# Tuning a minibinder against an SRPBCC domain protein

We start with a helical minibinder of 74 residues, lying across helices, a strand and loops of its target, an SRPBCC domain-containing protein from Myxococcota.

Starting design: MKNPYEELSPEQVEIMSKGFEKIENAETDEVKEALKKMAEDLKKNDKPTPEQVKRVAKFFKRVEENGKPEYEED

Target: MLFRAERVLDASPEEVWAVLTDFAAYPEWNPFTPEVAMGRFEVGAKVSMLVRLAGRSQRQKAKLTELVPGQRFAWEVRQPLGVVKARREQRVEPVKGGKARYVSEDDMSGLMVGLVDRLYGDALRMGFDEMLDALEERVAERKG

Computed backbone of the complex, before any changes:
Amino acid sequence: MLFRAERVLDASPEEVWAVLTDFAAYPEWNPFTPEVAMGRFEVGAKVSMLVRLAGRSQRQKAKLTELVPGQRFAWEVRQPLGVVKARREQRVEPVKGGKARYVSEDDMSGLMVGLVDRLYGDALRMGFDEMLDALEERVAERKG
Amino acid sequence: MKNPYEELSPEQVEIMSKGFEKIENAETDEVKEALKKMAEDLKKNDKPTPEQVKRVAKFFKRVEENGKPEYEED
């Protein structure tokens, strides 16, 4: 089951990447994951995050599973016993005119994925859309 | 194919989402044992049956209402 959102931003790939990887600043702009923290930004890092779902905030732990500097990173949240697994990839793709396409994909699987979709699917889609709007505003502010 | 949980009412979804949140943030042995039983039940089929959906719904409702993370397979 895949949740996908994307948007062409009026910013360079480097500008978008800088906003996305400045995790300490997330409380200032990111309504979907207002807190993301890890020791070092490298594959294998333990990620601690606050995720806003359905008007509530949930603490989640993840592992950074992919990092291609300037292009993409991904983390994986795994519930005990494999009942739900979610891999979220975020990437920045160059497009014409020196602009960037931001893409967020959350690929969910496991025994209870249908339940998670029923309980949180709409909230996840809304959260991705809200994050896109906020990211667009944030990159516009920094261009200043 | 339809999501087996689509038949749940909005009221059931609200109660279950609160129960799910309590389980997701808990790391007790009781929660782990209940999730193990639920996983063993759900593995019996490629997709949950109506009876399994009812057991899952009852579990999360019970967690929200009573704080009891017990999964009953009949």

The binder's N-terminal loop and first helix follow the target's helical stretch from Gly114 to Tyr120, and that helix continues toward the target's strand at Arg56 and Gln58. The second helix faces target residues Leu81, Leu111 and Met112, while the third reaches Met112 and Leu115. Every structure we look at is computed, and every verdict on binding comes from a prediction rather than a measurement.

## Round 1: K43R

We begin in the binder's second helix, where Lys43 rests against the target's Leu111, and make it arginine. The mutation is predicted to be neutral, so the starting design remains the running best. Arginine keeps the same contact, probably because both side chains offer leucine a long hydrocarbon stem.

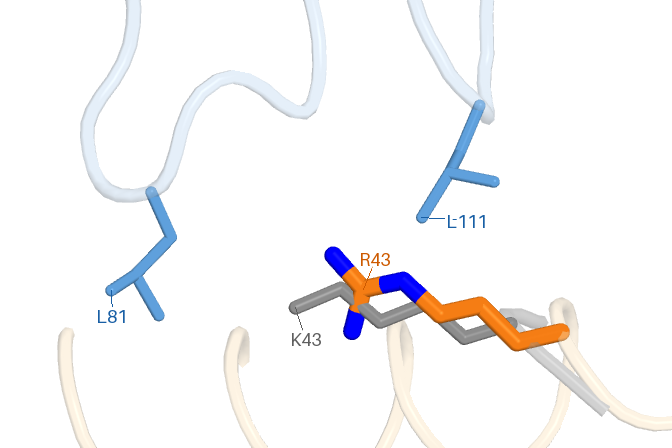
K43R beside target Leu81 and Leu111, with the old side chain in gray, the new one in orange and target residues in blue. Throughout, dashed lines are the polar contacts of just the one model drawn; some don't hold up in repeat predictions, and the text doesn't count them.

## Round 2: E21K

Next comes a charge reversal at binder Glu21, which forms a salt bridge with target Arg56 and leans on Gln58. Predicted binding is essentially unchanged, and we keep the running best. Lysine hydrogen-bonds to the backbone of target Ser57 instead. Either that compensates, or the salt bridge, likely exposed to water, contributes little.

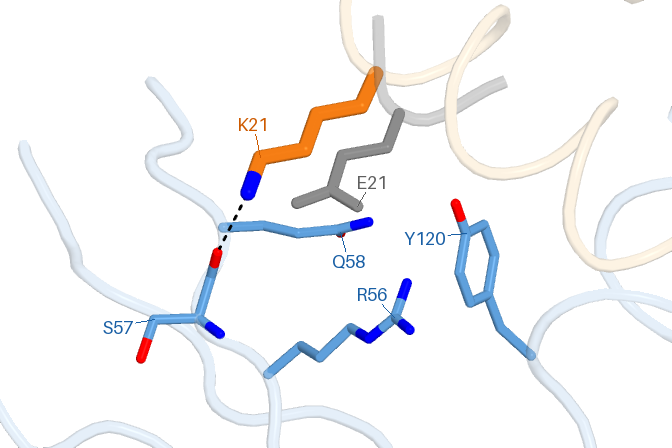
E21K with target Arg56, Ser57, Gln58 and Tyr120.

## Round 3: N3D/Y5F

Now consider the binder's N-terminal loop. Asn3 hydrogen-bonds to target Asp117 and the backbone of Gly114, while Tyr5 lies against Gly114, Leu115 and Arg118. With aspartate and phenylalanine in their places, predicted affinity falls sharply.

Phe5 preserves tyrosine's contacts, but Asp3 has no stable partner. Aspartate cannot donate the amide's hydrogen bonds and may be repelled by the target's Asp117. That is a plausible cause, though tyrosine's hydroxyl disappears in the same step.

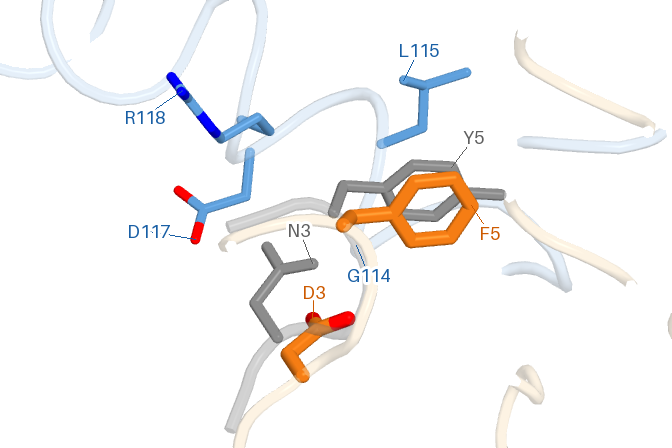
N3D/Y5F with target Gly114, Leu115, Asp117 and Arg118.

## Round 4: Y5E/L8K

This round puts charges at binder Tyr5, which covers the target's Gly114, Leu115 and Arg118, and at Leu8, which makes a backbone hydrogen bond with Arg118. The pair is predicted to be strongly deleterious. The model cannot place this binder reliably, so we have no new contacts to read. Exchanging a ring for a carboxylate beside the target's Leu115 seems costly, but either mutation could be responsible.

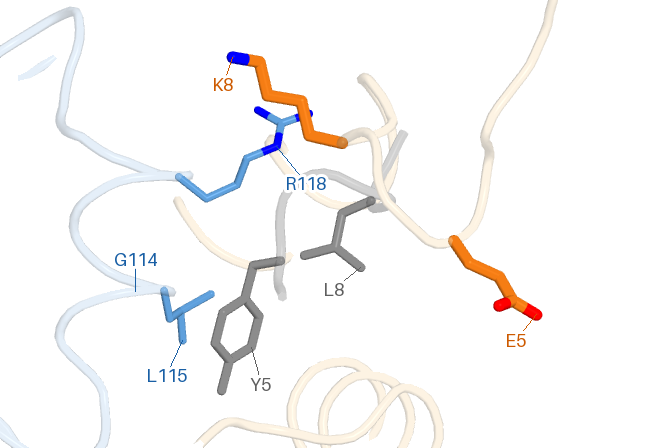
Y5E/L8K laid onto the earlier design's pose, with target Gly114, Leu115 and Arg118.

## Round 5: M38Q

Binder Met38 nestles against the target's Met112, and here it becomes glutamine. The variant scores far below the running best, with no dependable docking arrangement. Since the two side chains are similar in size, polarity is the likely problem: an amide gives up water on burial and gets little back from a methionine.

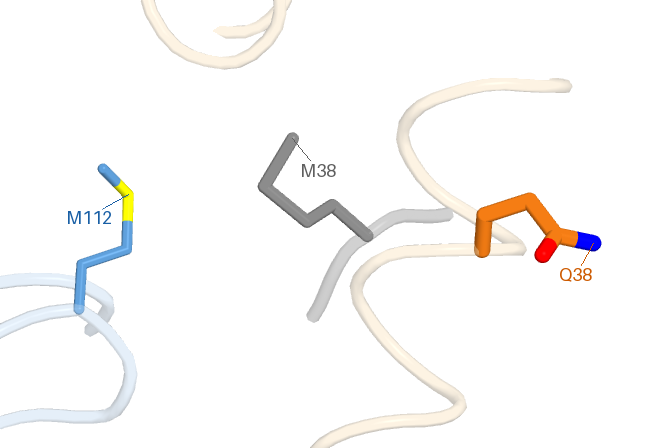
M38Q beside target Met112.

## Round 6: Y5L/F20E/E21Q/K36M

Four binder residues change together: Tyr5, on the target's Gly114, Leu115 and Arg118; Phe20, on Val116, Leu119 and Tyr120; Glu21, paired with Arg56; and Lys36, on Leu81. Predicted binding is greatly reduced, and the binder's placement becomes uncertain. F20E is a natural suspect because it brings a charge to a hydrophobic patch, but this round cannot separate the four.

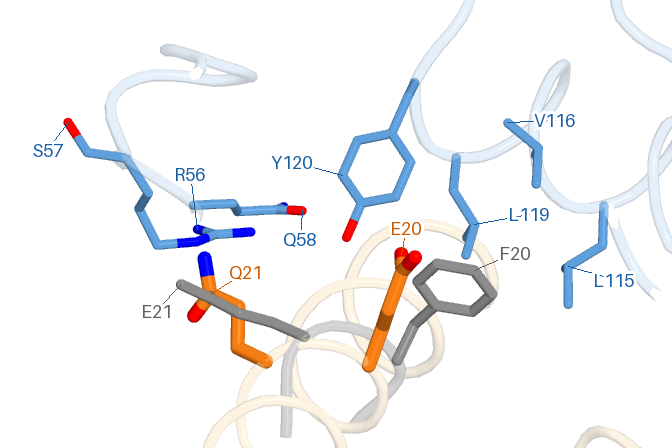
F20E/E21Q laid onto the earlier design's pose, with target Arg56, Ser57, Gln58, Leu115, Val116, Leu119 and Tyr120.

## Round 7: L8I/E21N/E24M/L35Q

In the binder, Leu8 has its backbone bond with target Arg118, Glu21 its salt bridge with Arg56, and Glu24 a hydrogen bond with Gln79, while Leu35 only grazes Leu81. Replace all four, and predicted affinity rises. This becomes the running best.

Ile8 keeps the backbone bond, Asn21 rests on target Arg56, Met24 lies along Gln58 and Gln79, and Gln35 meets Pro80. The binder's Asn25 also gains a hydrogen bond to the target's Ser57 backbone. A closer fit along the strand may explain the gain, which belongs to the set as a whole.

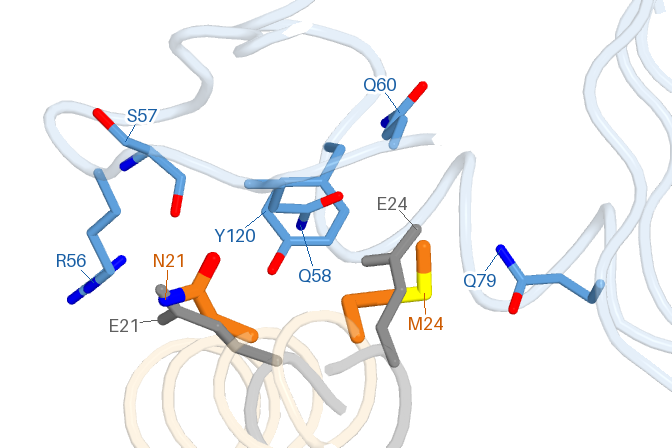
E21N/E24M with target Arg56, Ser57, Gln58, Gln60, Gln79 and Tyr120.

## Round 8: Y5W/N45K

From that design, we enlarge binder Tyr5, still on the target's Gly114, Leu115 and Arg118, and give a charge to Asn45, which just brushes Leu111. Predicted affinity decreases. Trp5 retains Gly114 and Leu115 but loses Arg118, the binder's Asn3 lets go of Gly114, and Lys45 finds no lasting contact. The larger ring may displace the loop, although we cannot exclude an effect of the lysine.

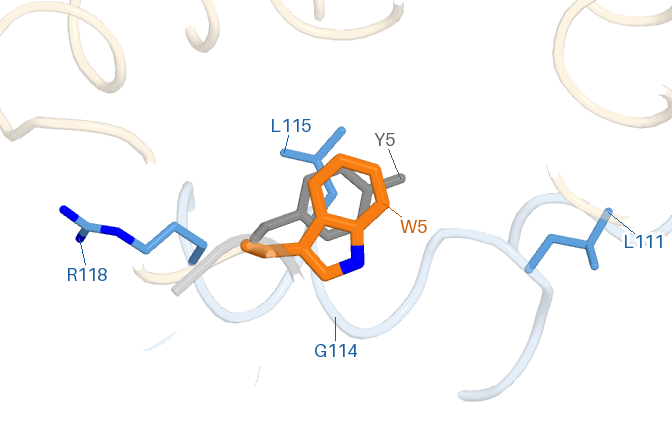
Y5W with target Leu111, Gly114, Leu115 and Arg118.

## Round 9: I8Y/K18Y/Q35I/K36Y

Here we introduce three tyrosines and an isoleucine. Beforehand, binder Ile8 bonds through its backbone to target Arg118, Lys18 sits against the similarly charged Arg56, Gln35 touches Pro80, and Lys36 touches Leu81. The combination scores far below the running best and yields no trustworthy complex. Any relief of charge repulsion may be outweighed by the added bulk, but we cannot tell where the damage occurs.

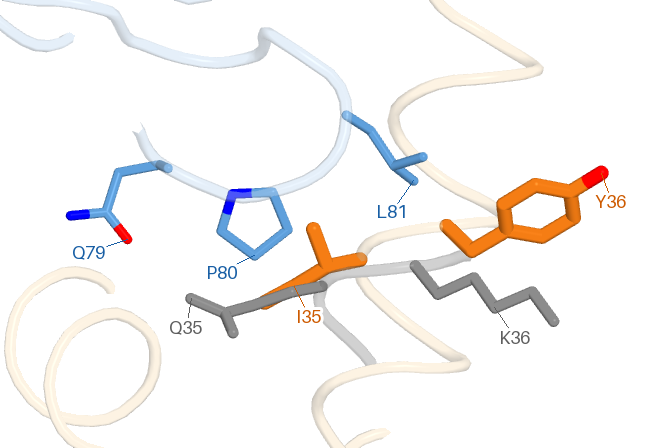
Q35I/K36Y with target Gln79, Pro80 and Leu81.

## Round 10: V13L

Binder Val13, in the first helix, touches the target's Arg118 and Leu119. Changing it to leucine is predicted to be beneficial, and we carry it forward.

Leucine has the same partners, but look at the binder's Tyr5. It trades its packing on target Arg118 for a backbone hydrogen bond there, reaches Met112, and hydrogen-bonds to the backbone of Leu111. Leucine is longer than valine and better suited to a helix, so it may fill this spot better and help seat the loop.

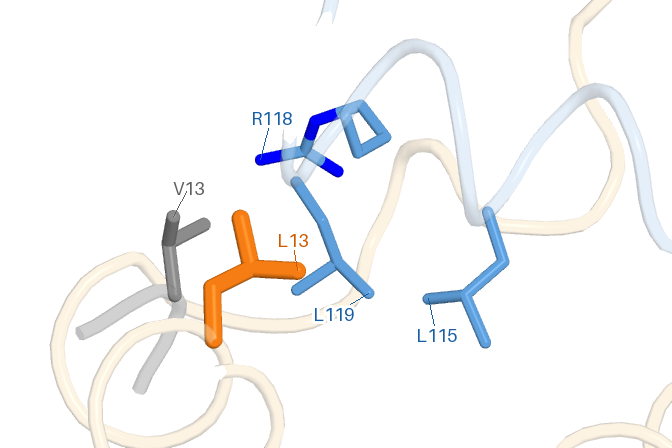
V13L with target Leu115, Arg118 and Leu119.

## Round 11: M16H

About one turn along, binder Met16 presses on the target's Leu115. With histidine here, predicted affinity falls steeply, and the model no longer settles on a binding position. A rigid, polar ring is presumably a poor substitute for a flexible, nonpolar chain against leucine.

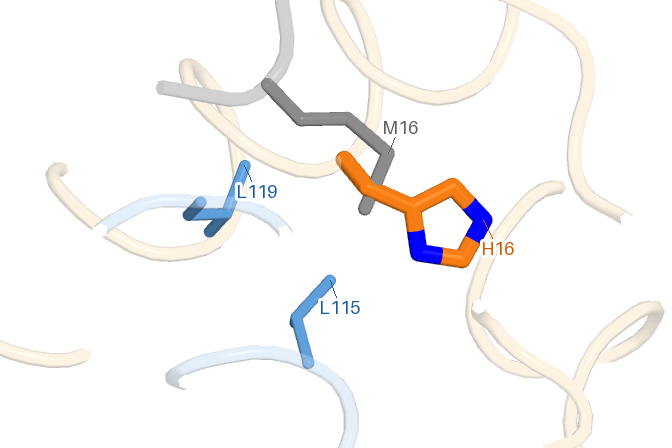
M16H with target Leu115 and Leu119.

## Round 12: I8L/L13V/N21G/A39V

Two binder positions return to their starting residues: Ile8, bonded to target Arg118, and Leu13, against Arg118 and Leu119. We also trim Asn21, which touches Arg56, and enlarge Ala39, which touches Leu81. Predicted binding is reduced.

Leu8 and Val13 keep their partners, Gly21 loses contact, and Val39 additionally reaches target Leu111. The binder's Tyr5 gives up Leu111 and Met112, as we might expect from undoing V13L. Glycine may also weaken the helix, so the cost could be shared.

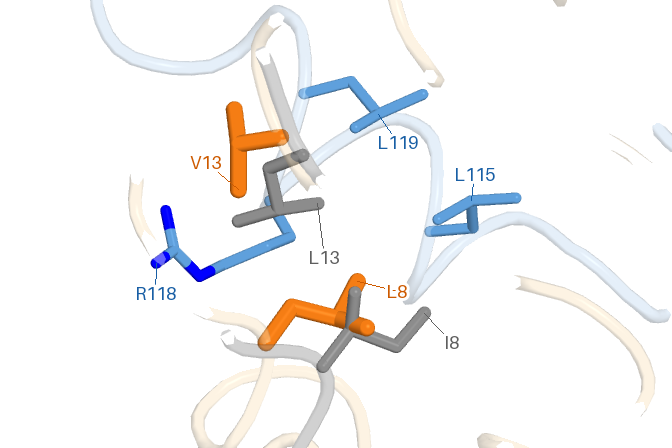
I8L/L13V with target Leu115, Arg118 and Leu119.

## Round 13: Y5A/N25M/Q35N/F60P

In the running best, binder Tyr5 spans the target from Leu111 to Arg118, Asn25 hydrogen-bonds to the backbone of Ser57 and Arg59, Gln35 skims Pro80 and Leu81, and Phe60 covers Met112 and Leu115. Mutating all four is predicted to be severely deleterious, leaving no credible pose. We lose two rings and a hydrogen-bonding amide while putting proline into a helix, and any of these might suffice.

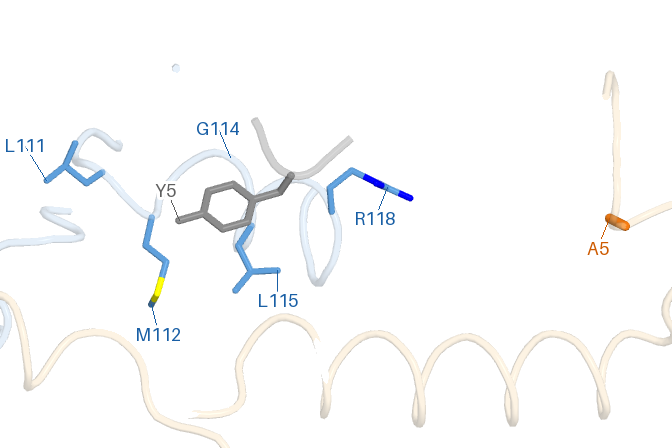
Y5A laid onto the earlier design's pose, with target Leu111, Met112, Gly114, Leu115 and Arg118.

## Round 14: M16F

Back at binder Met16, against the target's Leu115, we try phenylalanine. Predicted affinity decreases markedly. The ring still touches Leu115, but the binder's Tyr5 loses its contact with Met112 and its hydrogen bonds to Leu111 and Arg118. Taken with histidine, this suggests that shape matters here: neither a polar nor a nonpolar ring replaces flexible methionine.

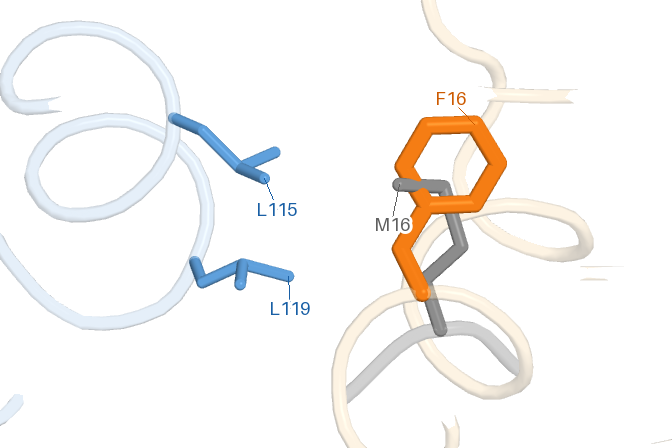
M16F with target Leu115 and Leu119.

## Round 15: L42F

Binder Leu42 lies against the target's Val83 and Leu111, and it too gets a phenylalanine. This design scores far below the running best. Phe42 keeps Leu111 but loses Val83, and the binder's Tyr5 again parts from Leu111 and Met112. New hydrogen bonds from the first helix to target Gln58 and Tyr120 do not compensate. The ring is probably too bulky for this space.

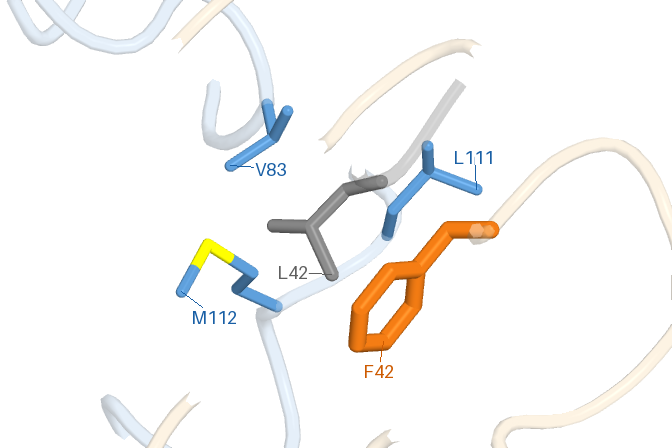
L42F with target Val83, Leu111 and Met112.

## Round 16: M24Q

Now binder Met24, resting on the target's Gln58, becomes glutamine. Predicted binding is much reduced. Gln24 makes only glancing contact with Gln58 and Gln79, and farther off, binder Leu13 loses target Leu119 while Tyr5 loses Leu111 and Met112. Methionine's nonpolar packing appears to help seat the helix in this design. The starting design docks with glutamate here, so that preference may depend on its neighbors.

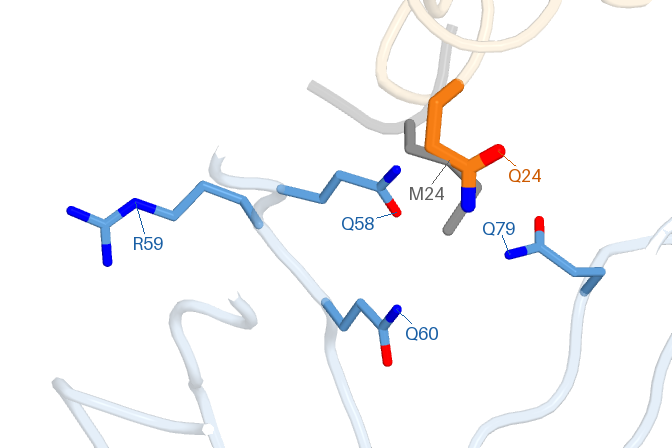
M24Q with target Gln58, Arg59, Gln60 and Gln79.

## Round 17: E27Q/D46N

We turn two acids in the binder's loops into amides. Glu27 forms a salt bridge with target Lys61, and Asp46 sits at the fringe of Leu111. Predicted affinity increases, giving us a new running best.

Gln27 has no persistent partner, and Asn46 remains marginal. Elsewhere, binder Ser17 gains a hydrogen bond to target Arg56, and Gln35 gains one to Gln79. A small shift in seating may help, but the contacts at the mutated sites do not explain the result.

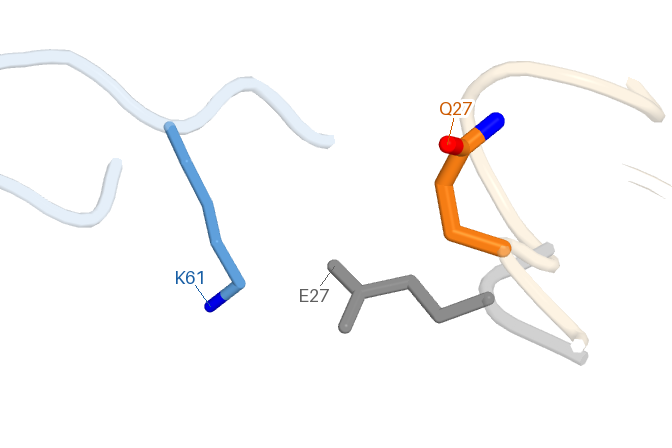
E27Q beside target Lys61.

## What this target asks of a binder

That last design is the best overall and scores far above the start, with a confidently modelled interface. It carries L8I/V13L/E21N/E24M/E27Q/L35Q/D46N.

Final design: MKNPYEEISPEQLEIMSKGFNKIMNAQTDEVKEAQKKMAEDLKKNNKPTPEQVKRVAKFFKRVEENGKPEYEED

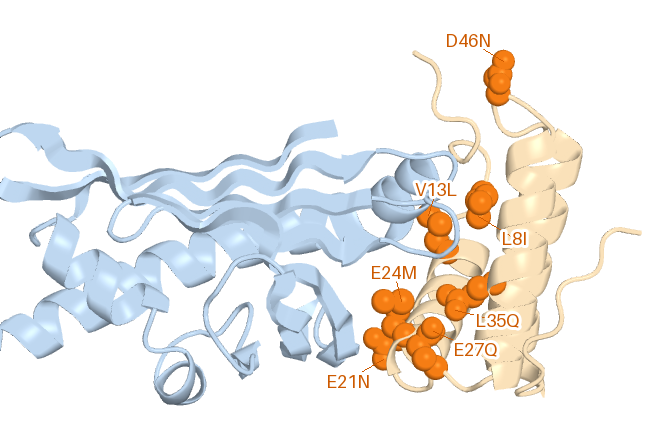
The final complex, with the target in pale blue, the binder in pale orange and side chains that differ from the start as orange spheres.

The predictions favor well-fitted nonpolar side chains over the target's hydrophobic surface. Single mutations give the clearest evidence: binder Leu13 against target Arg118 and Leu119, Met16 against Leu115, Met24 against Gln58, Met38 against Met112, and Leu42 against Val83 and Leu111.

They also favor keeping the binder's Tyr5, Phe20 and Phe60 on the target's helical stretch, and Asn3 and Asn25 hydrogen-bonded to its backbone, though these change only alongside other mutations. Tyr5 is worth watching, since its contacts with target Leu111 and Met112 vanish in several designs with weaker predicted binding.

There is more freedom at binder position 43, which accepts lysine or arginine, and the starting salt bridges at 21 and 27 appear dispensable. What the predictions argue against is a ring at 16 or 42, glutamine in place of methionine at 24 or 38 and, less certainly, new charges at 3, 5 or 20.